Reading a Mixed Strand Surface: A Nanobody Against a DUF4307 Domain-Containing Protein

How does a small binding domain hold a surface that is greasy in one spot and charged in the next? The target is a bacterial DUF4307 domain-containing protein, and the site is built mostly from strands, with some loop residues at its edges. Valine and isoleucine side chains offer nonpolar surface, a glutamate brings negative charge, and two arginines bring positive charge. A binder has to cover the first without leaving the others unanswered. The binder here is a nanobody, a single antibody domain that reaches its target mainly through three loops, CDR1 to CDR3. Every structure and every change in binding described below is a model's calculation; none has been seen in an experiment.

Target sequence: MHLNQRYGNARQLNWKVPAIIALALGLPWLIWSATHHSLPEIRYTLISFESDPTSTTPSIDITYEVKRRNPMVPITCTLVARDIDKNIVGEFADQIPATTTSVSTRKTRVLARSIPVNAAVIRCATT
Starting nanobody: QVQLVESGGGLVQAGGSLRLSCAASGITSKNFAMAWYRQDPGKQRALVARINFFGDINYDDSVKGRFTISRDNAKNTVHLQMNSLKPEDTAVYYCNADDLDDAEEYWGQGTQVTVSS

Residues are numbered sequentially along each chain. In the starting model, the binder's Arg50 forms a salt bridge with the target's Glu91, and its Asp98 forms one with the target's Arg123. Between them, the binder's Phe54 and Leu100 cover nonpolar surface. Each mutant below is compared with the incumbent, the best design so far, which at first is this starting nanobody.

What happens if asparagine 31 to phenylalanine, in CDR1, is combined with aspartate 101 to arginine, in CDR3? The double mutant is a poorer predicted binder, and the incumbent stays. Both original residues only graze the target's Ile88, and the model finds no dependable placement for the mutant. Such slight contacts do not explain the loss, and the two swaps cannot be told apart.

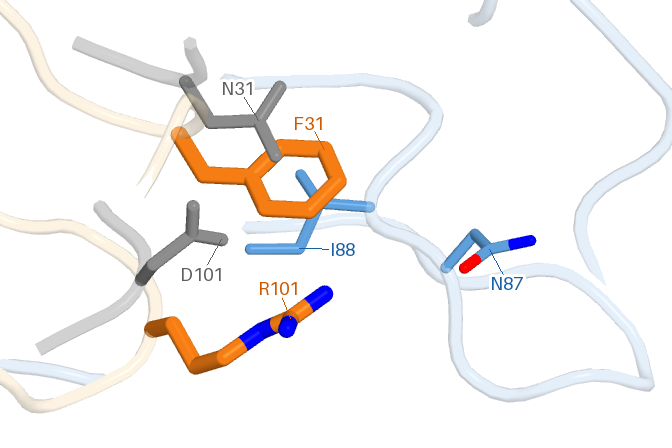
Asparagine 31 to phenylalanine and aspartate 101 to arginine near the target's Asn87 and Ile88, with old side chains gray, new ones orange and target residues blue. Here and below, any dashes link polar atoms that lie close in one sampled model; some don't hold up in repeat predictions, and the text doesn't count them.

Asparagine 52 sits in CDR2. Can glutamine, with the same amide group on a longer side chain, replace it? The swap is expected to hurt, so asparagine stays. Asn52 hydrogen-bonds to both the backbone and the side chain of the target's Glu91, whereas the glutamine mutant has no reliable modelled pose. The extra length probably puts the amide in the wrong place for this pairing.

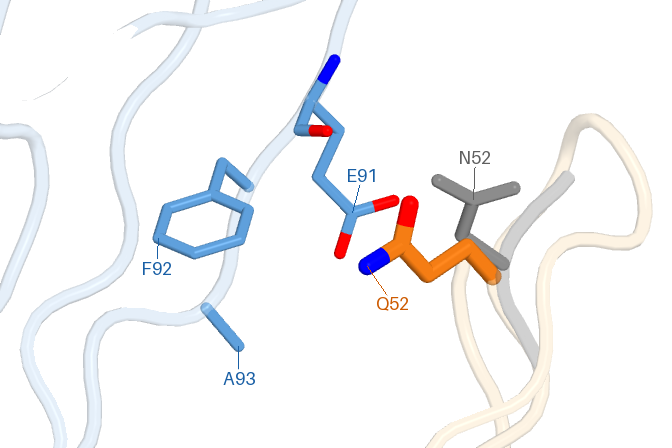
Asparagine 52 to glutamine, shown with the target's Glu91, Phe92 and Ala93.

Also in CDR2, what follows from arginine 50 to glutamate together with glycine 55 to alanine? This mutant is a poorer predicted binder and is set aside. Arg50 forms the salt bridge with the target's Glu91 and rests against Ala93, while Gly55 makes only a passing contact with Arg113. Glutamate would set negative charge against negative charge, a likely reason that the pose is lost, though the alanine swap may contribute.

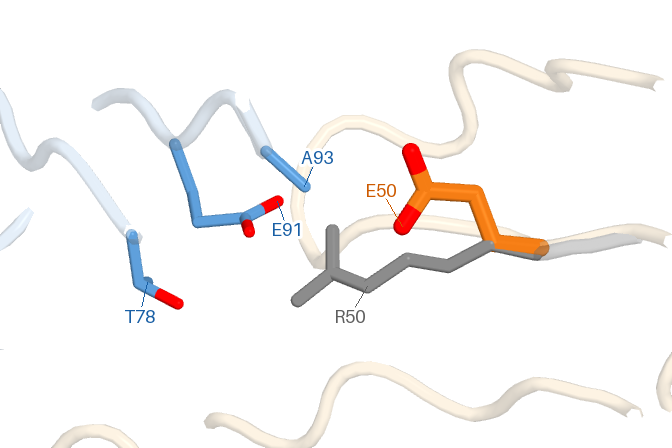
Arginine 50 to glutamate, laid onto the earlier design's pose, with the target's Thr78, Glu91 and Ala93.

Near the end of CDR3, how does glutamate 105 to leucine fare? It is a better predicted binder and becomes the incumbent. Both side chains pack against the target's Arg123, so the list of contacts does not account for the gain. One possibility is that leucine, having no charge, is easier to bury there.

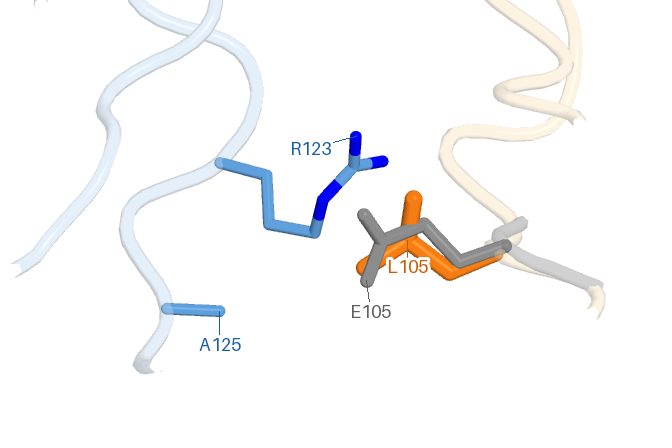
Glutamate 105 to leucine beside the target's Arg123 and Ala125.

Aspartate 98, in CDR3, is small and negatively charged. What does tyrosine do in its place? The swap is expected to hurt badly, and aspartate is kept. Asp98 hydrogen-bonds to the target's Thr78 and forms a salt bridge with Arg123. Tyrosine is bulkier and neutral, so it cannot supply that salt bridge, and the model no longer places the binder with confidence.

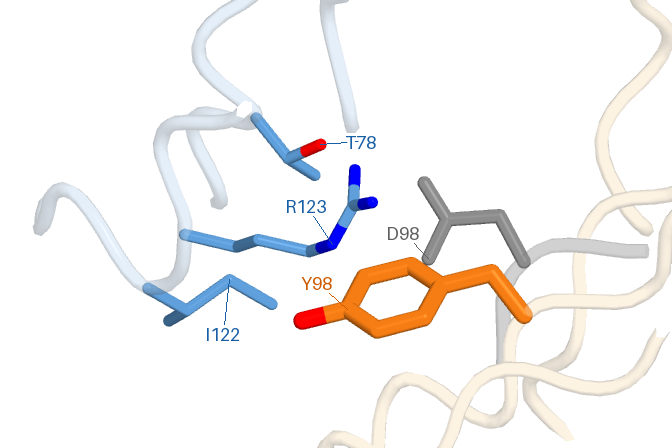
Aspartate 98 to tyrosine, with the target's Thr78, Ile122 and Arg123.

Back in CDR2, consider phenylalanine 54 to tryptophan with aspartate 56 to glycine. Does the pair help? It is a better predicted binder, and both swaps are carried forward. Phe54 packs on the target's Val89, Gly90 and Arg113 and has a backbone hydrogen bond to Arg113. Trp54 keeps the packing and adds Glu91, although that hydrogen bond is no longer listed. Elsewhere, the binder's Gln44 now packs on Pro74 and its Leu100 on Ile88. Tryptophan's larger aromatic surface plausibly helps, but residue 56 has no steady contact before or after, and its share is unknown.

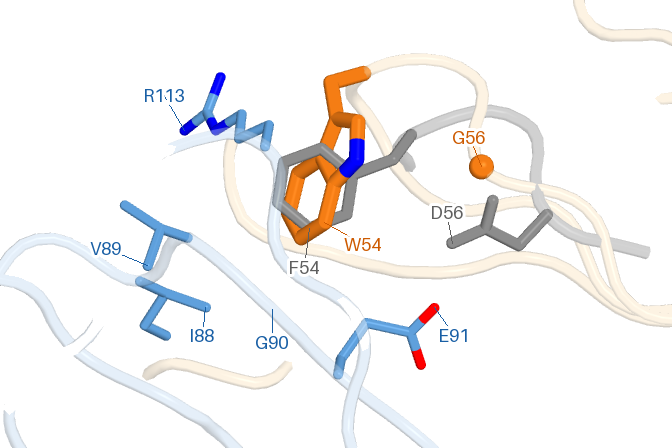
Phenylalanine 54 to tryptophan and aspartate 56 to glycine, with the target's Ile88, Val89, Gly90, Glu91 and Arg113.

Is any large aromatic good enough at position 54? Tryptophan 54 to tyrosine tests this alone. The mutant is a far poorer predicted binder, and tryptophan remains. The incumbent's Trp54 covers Val89, Gly90, Glu91 and Arg113 of the target; with tyrosine the pose becomes uncertain. Tyrosine is smaller and carries a polar hydroxyl, which may suit this surface less well.

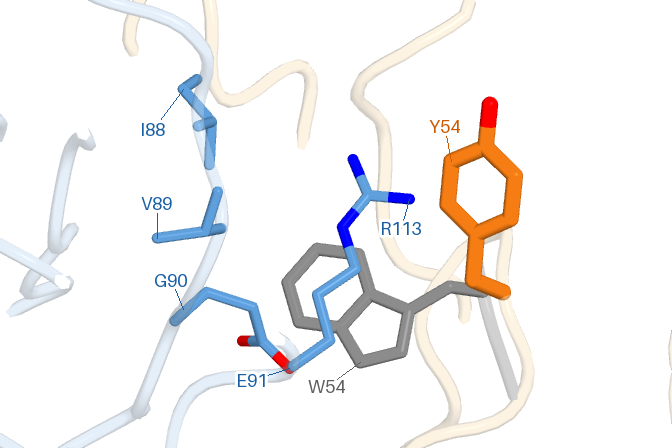
Tryptophan 54 to tyrosine, laid onto the earlier design's pose, with the target's Ile88, Val89, Gly90, Glu91 and Arg113.

Two CDR3 leucines can be made charged at once: leucine 100 to lysine and leucine 105 to aspartate. How does the interface respond? The pair is expected to hurt severely, so both leucines stay. Leu100 packs on the target's Val80, Ile88, Glu91 and Ile122, and Leu105 on Arg123. No trustworthy pose survives. Charge placed among nonpolar neighbours at position 100 is a likely problem, but the pair does not show which swap does more harm.

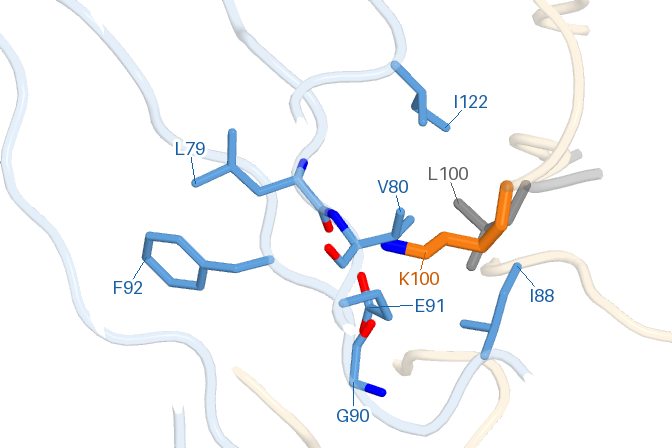
Leucine 100 to lysine, laid onto the earlier design's pose, with the target's Leu79, Val80, Ile88, Gly90, Glu91, Phe92 and Ile122.

What if phenylalanine 53 to asparagine, in CDR2, is joined by alanine 103 to proline, in CDR3? This is a much poorer predicted binder, and neither swap is kept. Phe53 makes only light contact with the target's Ile88 and Arg113. Ala103 does more, packing on Ile122 and making a backbone hydrogen bond to Arg123. Proline restricts the backbone and may disturb that bond, but the asparagine swap cannot be cleared of blame.

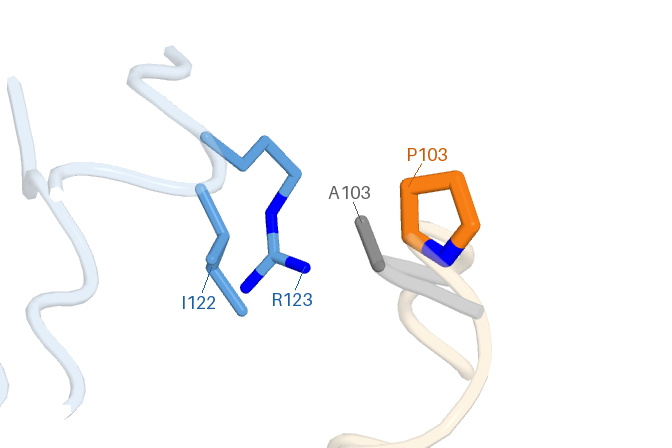
Alanine 103 to proline, laid onto the earlier design's pose, with the target's Ile122 and Arg123.

Position 54 lies close to an arginine of the target. Would a negative charge do well there, as in tryptophan 54 to glutamate? The swap is expected to hurt greatly, and tryptophan stays. Trp54 packs on Arg113, but also on Val89, Gly90 and Glu91. Glutamate gives up the broad aromatic surface and brings a negative charge near Glu91, which probably outweighs any attraction to Arg113. Its pose is not dependable.

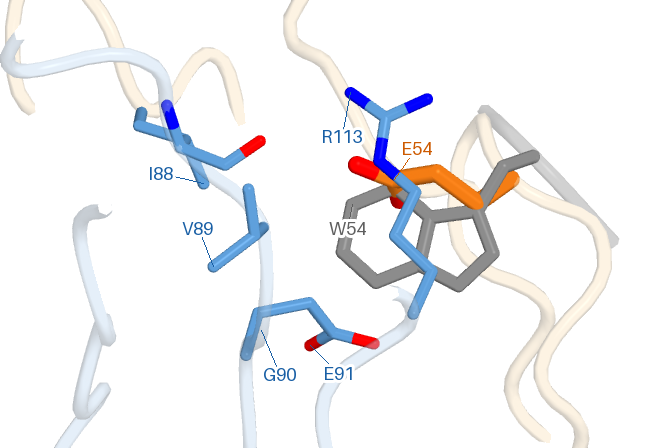
Tryptophan 54 to glutamate, laid onto the earlier design's pose, with the target's Ile88, Val89, Gly90, Glu91 and Arg113.

Now take two CDR2 neighbours together, arginine 50 to tyrosine and asparagine 52 to aspartate. Can they still manage the site? The double mutant is a far poorer predicted binder, and the incumbent is unchanged. Arg50 holds Glu91 by a salt bridge and packs on Ala93; Asn52 hydrogen-bonds to Glu91 and packs against it. The pair removes a positive charge and adds a negative one facing the target's glutamate, a plausible reason that the modelled pose fails. The separate effects stay unknown.

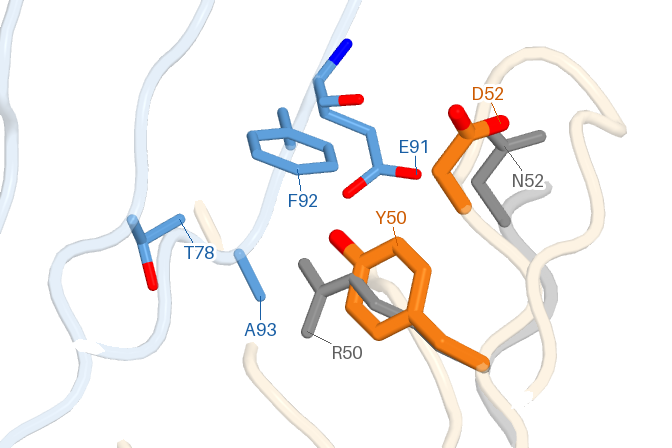
Arginine 50 to tyrosine and asparagine 52 to aspartate, laid onto the earlier design's pose, with the target's Thr78, Glu91, Phe92 and Ala93.

What do phenylalanine 53 to glutamate and aspartate 101 to tryptophan do together? They are expected to hurt badly, and both original residues are retained. Phe53 only brushes the target's Ile88 and Arg113, and Asp101 only Ile88. The mutant has no settled placement, yet contacts this light do not explain so large a loss.

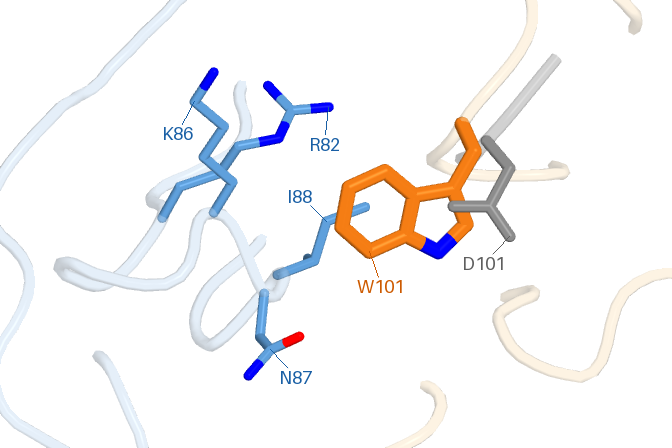
Aspartate 101 to tryptophan, laid onto the earlier design's pose, with the target's Arg82, Lys86, Asn87 and Ile88.

Two modest lengthenings come next: asparagine 58 to glutamine, at the end of CDR2, and aspartate 101 to glutamate, in CDR3. Do they matter? This mutant is a better predicted binder, and both swaps enter the incumbent. Asn58 barely meets the target's Phe92, whereas Gln58 packs on it and hydrogen-bonds to the backbone of Ala93. Glu101 loses the faint contact with Ile88. Elsewhere, the binder's Trp54 gains Ile88 and its Trp107 gains Thr127. The longer reach of Gln58 is the likeliest source of the gain, though the pair does not prove it.

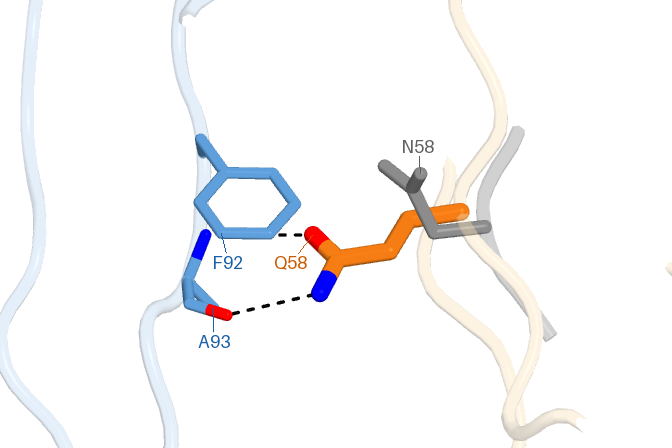
Asparagine 58 to glutamine, with the target's Phe92 and Ala93.

In CDR3, what comes of aspartate 99 to serine with alanine 103 to methionine? The pair is a far poorer predicted binder and is dropped. Asp99 has no steady target contact, while Ala103 packs on Ile122 and makes its backbone hydrogen bond to Arg123. Methionine's bulk may not fit where alanine does, but the serine swap could also matter, and the pose is unreliable.

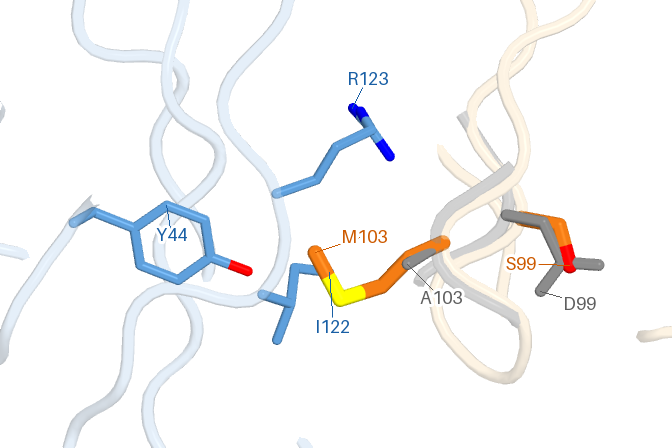
Alanine 103 to methionine and aspartate 99 to serine, laid onto the earlier design's pose, with the target's Tyr44, Ile122 and Arg123.

Is positive charge all that position 50 needs? Arginine 50 to lysine, in CDR2, is tried with aspartate 99 to glutamine, in CDR3. The pair is expected to hurt greatly, and the incumbent stands. Here the contacts can be followed: Lys50 keeps the salt bridge with Glu91 but loses the packing on Ala93. Also gone are Asn52's hydrogen bond to Glu91, Asp98's to Thr78 and Ala103's packing on Ile122. Lysine has a different charged group from arginine and may not support the same arrangement, though residue 99, without steady contact in either version, changes too.

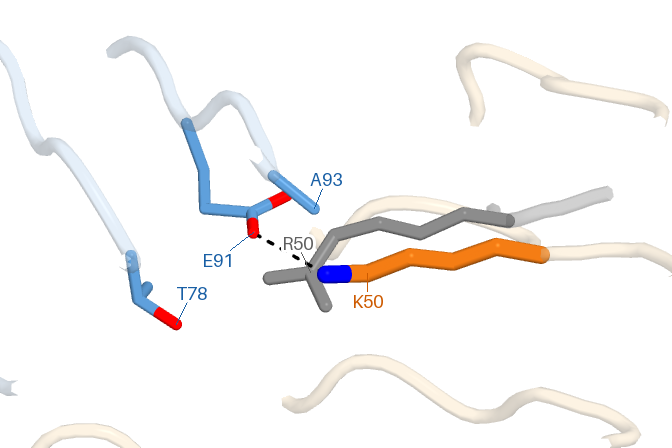
Arginine 50 to lysine, with the target's Thr78, Glu91 and Ala93.

The best design overall is therefore the one carrying leucine 105, tryptophan 54, glycine 56, glutamine 58 and glutamate 101. It is a far better predicted binder than the starting nanobody, and its modelled interface is confident.

Final nanobody: QVQLVESGGGLVQAGGSLRLSCAASGITSKNFAMAWYRQDPGKQRALVARINFWGGIQYDDSVKGRFTISRDNAKNTVHLQMNSLKPEDTAVYYCNADDLEDAELYWGQGTQVTVSS

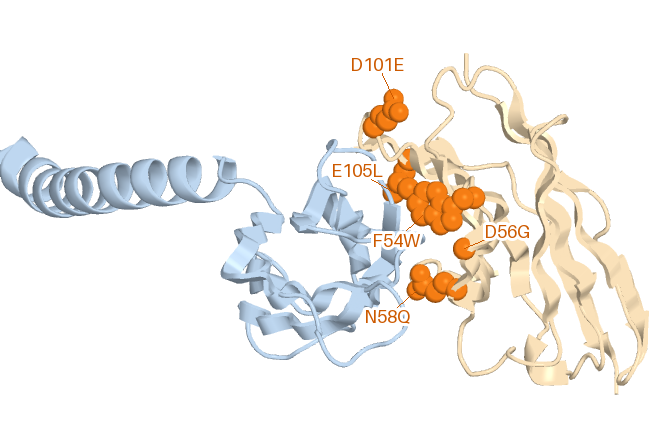
The whole final complex, with the target pale blue, the binder pale orange and the side chains that differ from the start as orange spheres.

What does this target want from a binder? The predictions favor matched charge at two points: arginine at 50 for the target's Glu91, and aspartate at 98 for Arg123 and Thr78. At 50, glutamate, tyrosine and lysine all fare worse, though each came with a second swap. Asparagine suits 52; glutamine alone is poorer there, and aspartate is poorer in company.

Between these points the predictions favor nonpolar cover. Tryptophan at 54 spans Ile88 to Glu91 and Arg113, and tyrosine or glutamate alone loses heavily. Its advantage over phenylalanine rests on a paired change. Leucine at 100 faces Val80, Ile88 and Ile122, and leucine at 105 does better than glutamate against Arg123. Small alanine at 103 is safer than proline or methionine, and glutamine at 58 probably helps by reaching Phe92 and Ala93, both with the doubt that paired swaps leave.

What should be avoided is negative charge facing Glu91, loss of the acid that meets Arg123, and charge in place of the CDR3 leucines. Light contact is no licence for change either: mutants altered at 53, 99 or 101 often fall far, for reasons the contacts do not show.